# Interface substitutions in a minibinder against a KTSC domain-containing protein

Target, a KTSC domain-containing protein from Mycobacteriales: MKFDDTFFSKEDRYSLGIESTSGRYYASIPVSNGIVDYEEYYQISPEQYRIFLDDKTAAIEFVEACRRHEHDELLLQQPGSNRGTPV

Starting minibinder, 93 residues: MDEELKKLLKEVGFSEKEIEDIIKNMEDEYKKILLGLIKYYKEEVPDMPIEELKKFLESYIEGAKNGNVRLKSEDGLSELKRKMREKLKELLQ

A model of the two together, with the target as the first chain:
Amino acid sequence: MKFDDTFFSKEDRYSLGIESTSGRYYASIPVSNGIVDYEEYYQISPEQYRIFLDDKTAAIEFVEACRRHEHDELLLQQPGSNRGTPV
Amino acid sequence: MDEELKKLLKEVGFSEKEIEDIIKNMEDEYKKILLGLIKYYKEEVPDMPIEELKKFLESYIEGAKNGNVRLKSEDGLSELKRKMREKLKELLQ
Repeated sequence: MKFDDTFFSKEDRYSLGIESTSGRYYASIPVSNGIVDYEEYYQISPEQYRIFLDDKTAAIEFVEACRRHEHDELLLQQPGSNRGTPV
Repeated sequence: MDEELKKLLKEVGFSEKEIEDIIKNMEDEYKKILLGLIKYYKEEVPDMPIEELKKFLESYIEGAKNGNVRLKSEDGLSELKRKMREKLKELLQ
């Protein structure tokens, strides 16, 4: 997989982008497991991608749900045994 | 490098399936760091329990398989070596 960010929110700590191998859109959040920091990538629809670019409140609601693990079914990469927590 | 890494991961206690997944999904830059960590363990911190080493490596692998870890190639191994020493100090306290 190759993740290409197209939008970055420093304040709300998320990115939007396109996974270029499949063409799937994503929202991503930073996480840490105490040893490394990395990104968790959540698949979103093309419509969600366009909405989140224009509507910050909608994007924030979605990524906050991701932080609560309410969208784990959308993860593009399955978590392992040492999954990080949102940072 | 892959054959040496497979041998060392087996010695640490990873299953053949886990090792194949690591080799298949991890970019060479991160495999080199993983190899460096195991060699560092053997040379400098062999008193760390092997189960703690495995947990440490699993935490690194979790991020490195994604290809987006916040490690610079030159500084990343040194940072992780320091964290391994810190873990050993915590275990001895």

The site comprised target loop N33 to V36, strand residues including D37, Y38, E39 and Y41, and a second loop spanning Q77 to R83. On binder helix 4, F56 and S59 lay against target I35, while E62 reached the second loop. Binder loop residues N66 to R70 met the target strand and its surroundings, and K83 on binder helix 5 also contacted target I35.

All structures and outcomes were computed, and no binding was measured. Each mutant was built from, and compared with, the working design, meaning the best sequence up to that point.

## Helix 4 and the adjoining binder loop

The first mutant carried G to I at position 63, where the helix 4 glycine had only grazed target V36 and Y38. This variant was predicted to bind far less tightly than the starting design. It could not be placed reliably on the target, possibly because a branched side chain needed room that the closely approaching helix did not leave.

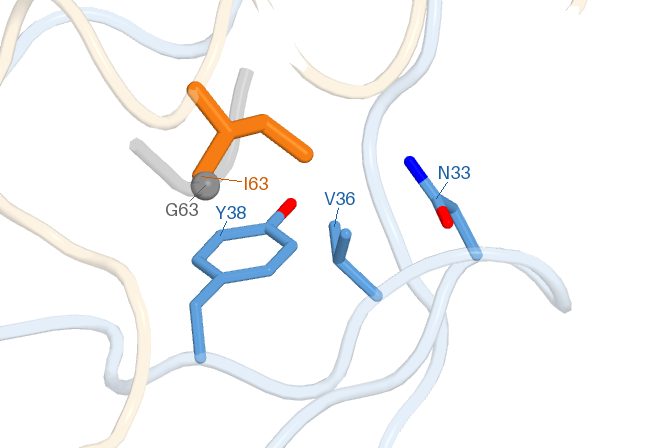
G to I at binder position 63, with the old residue in gray, the new side chain in orange and target N33, V36 and Y38 in blue. Each close-up shows one of several predicted models, with close polar atoms joined by dashes; the text follows the consensus of the predictions, so the two can differ.

The next mutant combined K to L at position 55, F to L at 56 and L to K at 80. Binder F56 had packed against target I35, while K55 had brushed target N82, and L80 target I35 and V36. The set greatly hurt predicted binding and gave no dependable complex. Loss of hydrophobic cover around target I35 was a plausible cause.

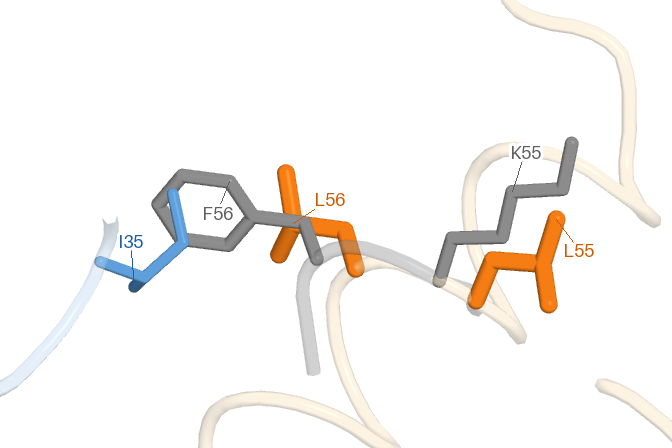
F to L at position 56 and K to L at 55, overlaid on the earlier design's pose, with target I35.

N to Q at position 68 lengthened a binder loop residue that had hydrogen-bonded to target Y41. The substitution yielded a binder predicted to be about equivalent to the working design, and it was not retained. The glutamine lightly touched target F3, Y38, E39 and Y41, and binder S59 lost its packing against target N82. The original hydrogen bond therefore appeared dispensable.

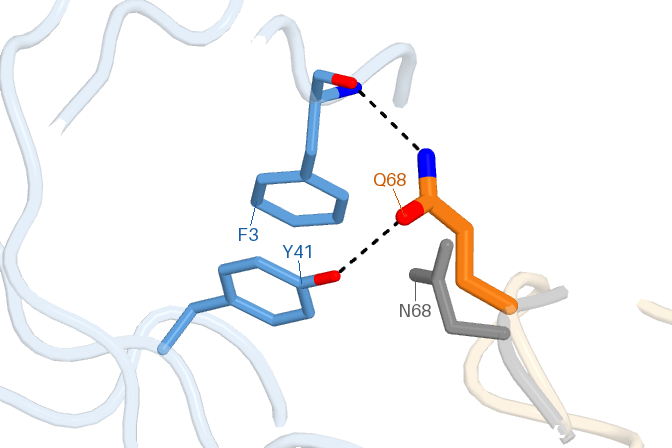
N to Q at position 68, with target F3 and Y41.

Y to F at position 60 was joined by E to D at 62 and K to R at 83. Binder Y60 had grazed target I35 and V36, and binder K83 had packed against target I35 and hydrogen-bonded to its backbone. Binder E62 had lain against target Y38, G80, N82 and R83, hydrogen-bonding to the backbone of G80 and N82. When these substitutions were introduced, predicted binding was greatly weakened. The pose was uncertain; aspartate may have been too short to reach the loop, although its effect was not isolated.

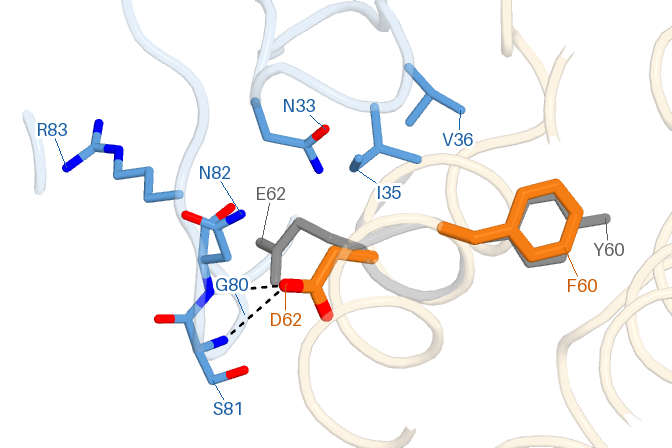
E to D at position 62 and Y to F at 60, with target N33, I35, V36 and G80 to R83.

E to Q at position 62, G to S at 63 and N to Y at 68 were evaluated together. The original residues had, respectively, held the target's second loop, skimmed its V36 and Y38, and bonded to its Y41. The mutant was predicted to bind far more weakly. No new contacts could be trusted, leaving the cause unresolved.

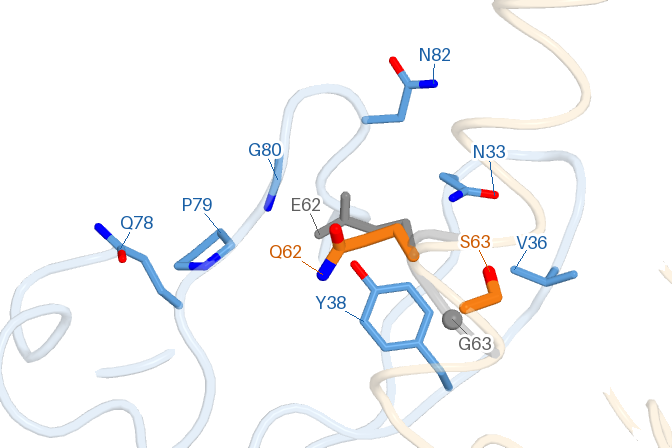
E to Q at position 62 and G to S at 63, overlaid on the earlier pose, with target residues including V36, Y38, G80 and N82.

Another mutant carried E to H at position 58, G to E at 63 and L to D at 80. The old contacts were all light: binder E58 with target S81 and N82, and the other two around target V36. This binder was a far weaker predicted hit, without a settled pose. Carboxylates beside the nonpolar valine may have been costly to bury.

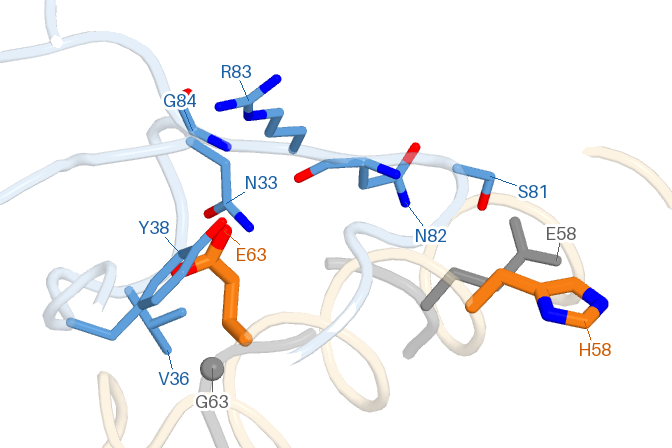
G to E at position 63 and E to H at 58, overlaid on the earlier pose, with target residues including V36, Y38, S81 and N82.

## The contact with target G80 to R83

Y to W at position 60, E to L at 62 and N to F at 68 replaced residues that had grazed target I35 and V36, bonded to the second loop and bonded to target Y41, respectively. The variant was expected to bind far less tightly than the working design. Its placement was unreliable, perhaps because leucine and phenylalanine cannot make side-chain hydrogen bonds.

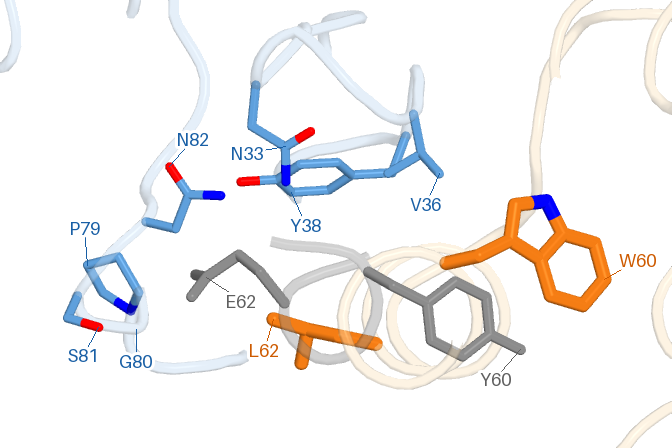
E to L at position 62 and Y to W at 60, with target residues including V36, Y38, G80 and N82.

E to M at position 62 changed only the glutamate that had bonded to the backbone of target G80 and N82. It hurt predicted binding, though less severely than the combinations involving this position. No secure pose emerged. Methionine offers similar reach without a carboxylate, suggesting that packing alone did not satisfy this loop.

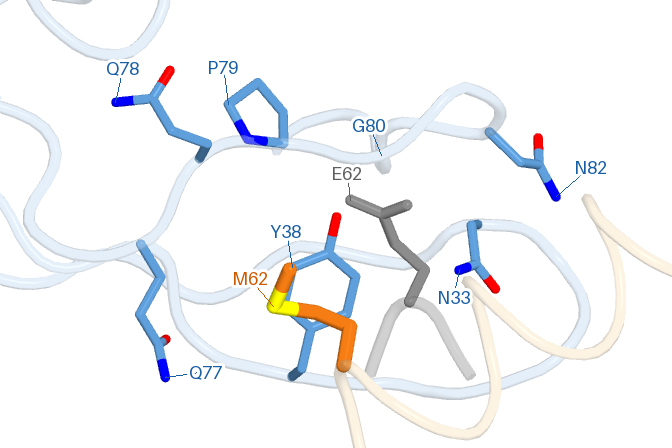
E to M at position 62, with target N33, Y38, Q77 to G80 and N82.

E to H at position 62 was combined with G to V at 63 and L to V at 80, altering the second-loop contact and two light contacts with target V36. Applied to the working design, these yielded a much looser predicted binder whose contacts could not be assigned. Lost hydrogen bonds or crowding at position 63 could have been responsible.

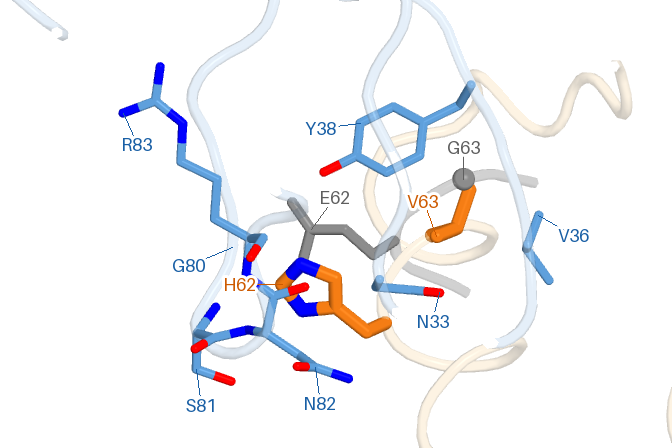
E to H at position 62 and G to V at 63, with target N33, V36, Y38 and G80 to R83.

S to Q at position 59 accompanied E to Y at 62 and G to L at 63, both of which had bordered target Y38. Binder S59 had packed against target I35 and N82, hydrogen-bonding to N82 and, through its own backbone, to target N33. With all three introduced, modelled binding was sharply weakened and the pose became doubtful. The added bulk may have held helix 4 off the surface.

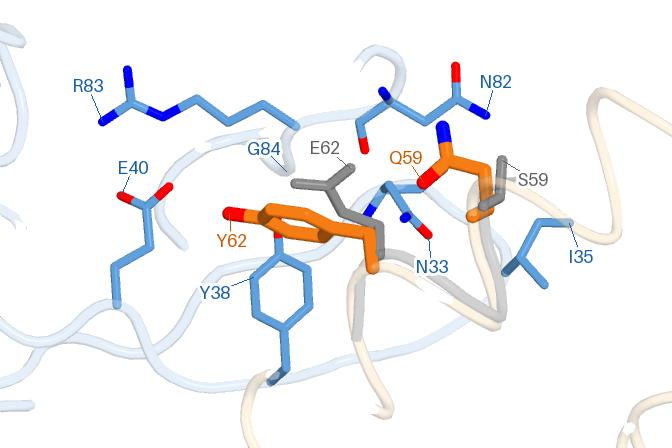
E to Y at position 62 and S to Q at 59, overlaid on the earlier pose, with target residues including N33, I35, Y38 and N82.

E to H at position 62 was also evaluated with N to R at 66 and K to R at 87. Binder E62 had held the second loop, N66 had packed against and hydrogen-bonded to target Q77, and binder K87 had no consistent partner. The mutant was computed to bind far more weakly, with no convincing arrangement. Disturbing two attachments to the same target loop was a possible explanation.

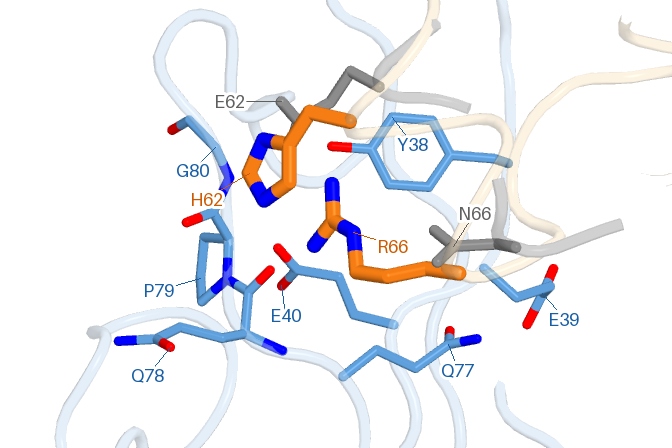
E to H at position 62 and N to R at 66, overlaid on the earlier pose, with target Y38 to E40 and Q77 to G80.

## Around target I35, V36 and the adjacent strand

S to T at position 59 added a methyl group to the residue lying against target I35 and N82. The resulting binder was a far weaker predicted hit and could not be positioned with confidence. So large an effect suggested a tight space, although threonine's poorer fit to helices may also have mattered.

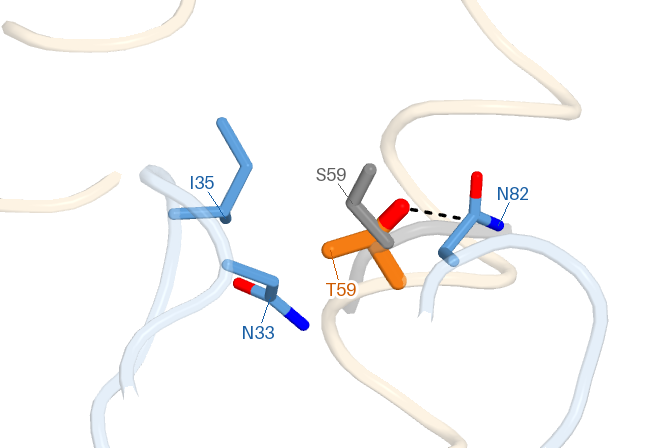
S to T at position 59, with target N33, I35 and N82.

S to A at position 59 was combined with N to Q at 68 and V to I at 69. The serine had contacted target N33, I35 and N82, the asparagine target Y41, and the valine target V36. This variant was predicted to bind more tightly and became the working design, with all three substitutions carried forward.

Binder A59 kept the backbone bond to target N33 and the packing against I35, but gave up the bond to N82. Binder Q68 formed a backbone-to-backbone hydrogen bond with target E39, I69 still rested on target V36, and binder N66 gained a backbone hydrogen bond to target Q77. Better seating of the binder loop may have explained the gain. No substitution could be credited individually, and the glutamine alone had been neutral.

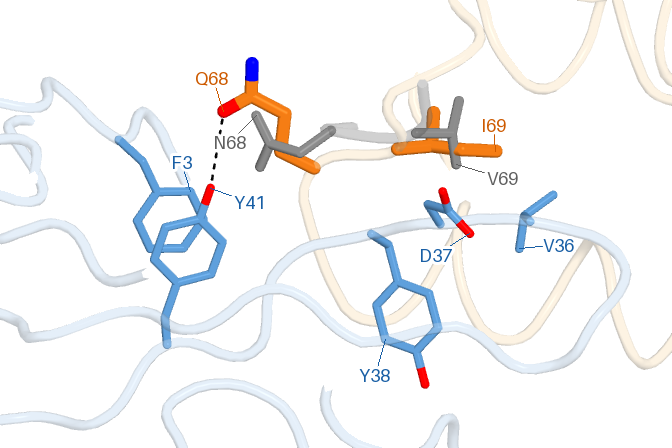
N to Q at position 68 and V to I at 69, with target F3, V36, D37, Y38 and Y41.

The new working design received A to D at position 59, G to A at 63 and K to M at 65. Binder A59 had contacted target N33 and I35, while G63 had brushed target V36 and Y38, and K65 target Q77. The combination badly hurt predicted binding and left the pose undetermined. Enlarging two small residues on the contact face probably crowded it.

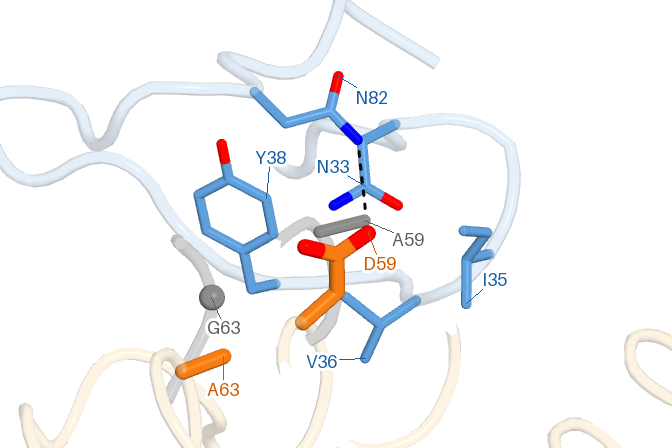
A to D at position 59 and G to A at 63, with target N33, I35, V36, Y38 and N82.

A to N at position 59 replaced only the alanine adjoining target N33 and I35. It yielded a far looser predicted binder. Yet the asparagine kept the backbone bond to target N33, packed against N33, I35 and N82, and hydrogen-bonded to N82. These contacts did not explain the loss, although a size limit would fit the other results at this position.

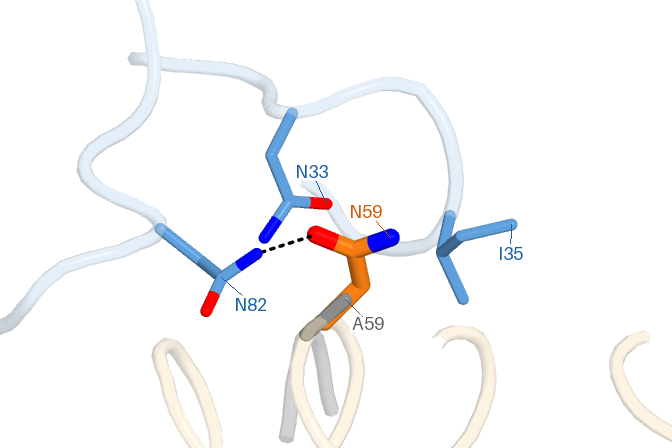
A to N at position 59, with target N33, I35 and N82.

F to E at position 56 came with G to Y at 63 and G to M at 67. Binder F56 had covered target I35, while G63 had skimmed target V36 and Y38, and G67 target Y41 and Q77. On their introduction, predicted binding was greatly weakened, and no reliable complex was obtained. Charge beside the isoleucine or bulk in place of either glycine could have contributed.

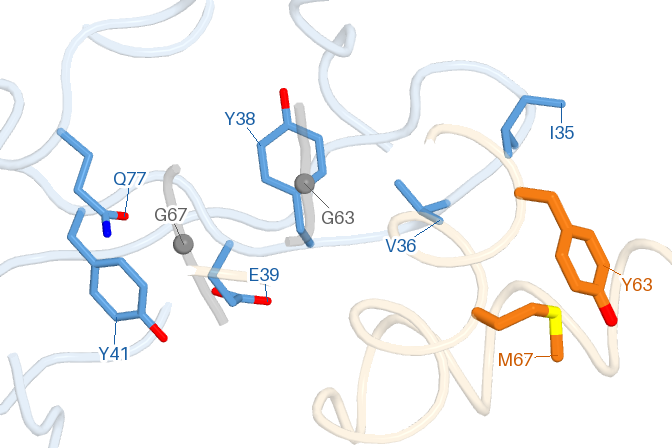
G to Y at position 63 and G to M at 67, overlaid on the earlier pose, with target residues including V36, Y38, Y41 and Q77.

L to F at position 80 was evaluated on helix 5, where the leucine had scarcely reached target I35 and V36. This binder was predicted to bind more strongly than the working design, and the substitution was retained. Binder F80 packed against target V36, M84 gained packing against target I35 and V36, and binder K87 hydrogen-bonded to the backbone of target G34. Meanwhile, binder K83 lost its contacts with target I35, and E62 its packing against target Y38. Fuller hydrophobic cover of the loop apparently outweighed those losses.

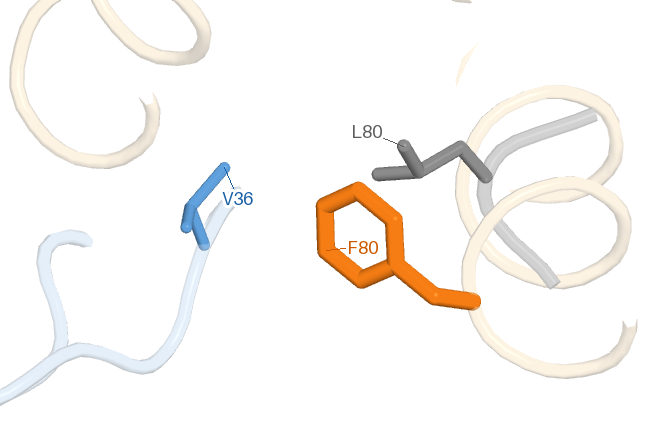
L to F at position 80, with the old binder overlaid on the new pose, beside target V36.

## The interface as a whole

Best design overall: MDEELKKLLKEVGFSEKEIEDIIKNMEDEYKKILLGLIKYYKEEVPDMPIEELKKFLEAYIEGAKNGQIRLKSEDGLSEFKRKMREKLKELLQ

This design carried S to A at position 59, N to Q at 68, V to I at 69 and L to F at 80. It was predicted to bind far better than the starting sequence, with a confidently modelled interface.

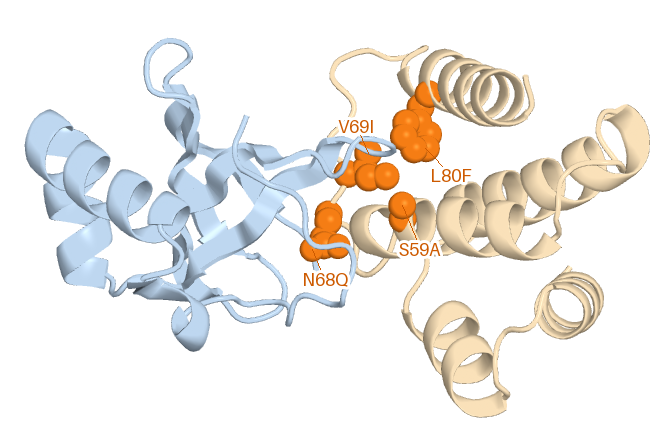
The final complex, with the target in pale blue, the binder in pale orange and side chains differing from the start as orange spheres.

The predictions favored hydrophobic cover of target I35 and V36, supplied by binder F56, M84 and an aromatic residue at 80, with K87 bonding to target G34. They also favored small residues on helix 4, namely alanine or serine at 59 and glycine at 63, and glutamate at 62 to hydrogen-bond with the backbone of target G80 and N82. The binder loop completed the interface: N66 held target Q77, Q68 paired with the target E39 backbone, and R70 formed a salt bridge with target D5 and a hydrogen bond to target Y41.

The clearest choices to avoid, each predicted to weaken binding alone, were threonine or asparagine at 59, methionine at 62 and isoleucine at 63. Other replacements at 62 and 63, loss of F56 and charge at 80 appeared only in unfavorable combinations, so the case against each was less direct.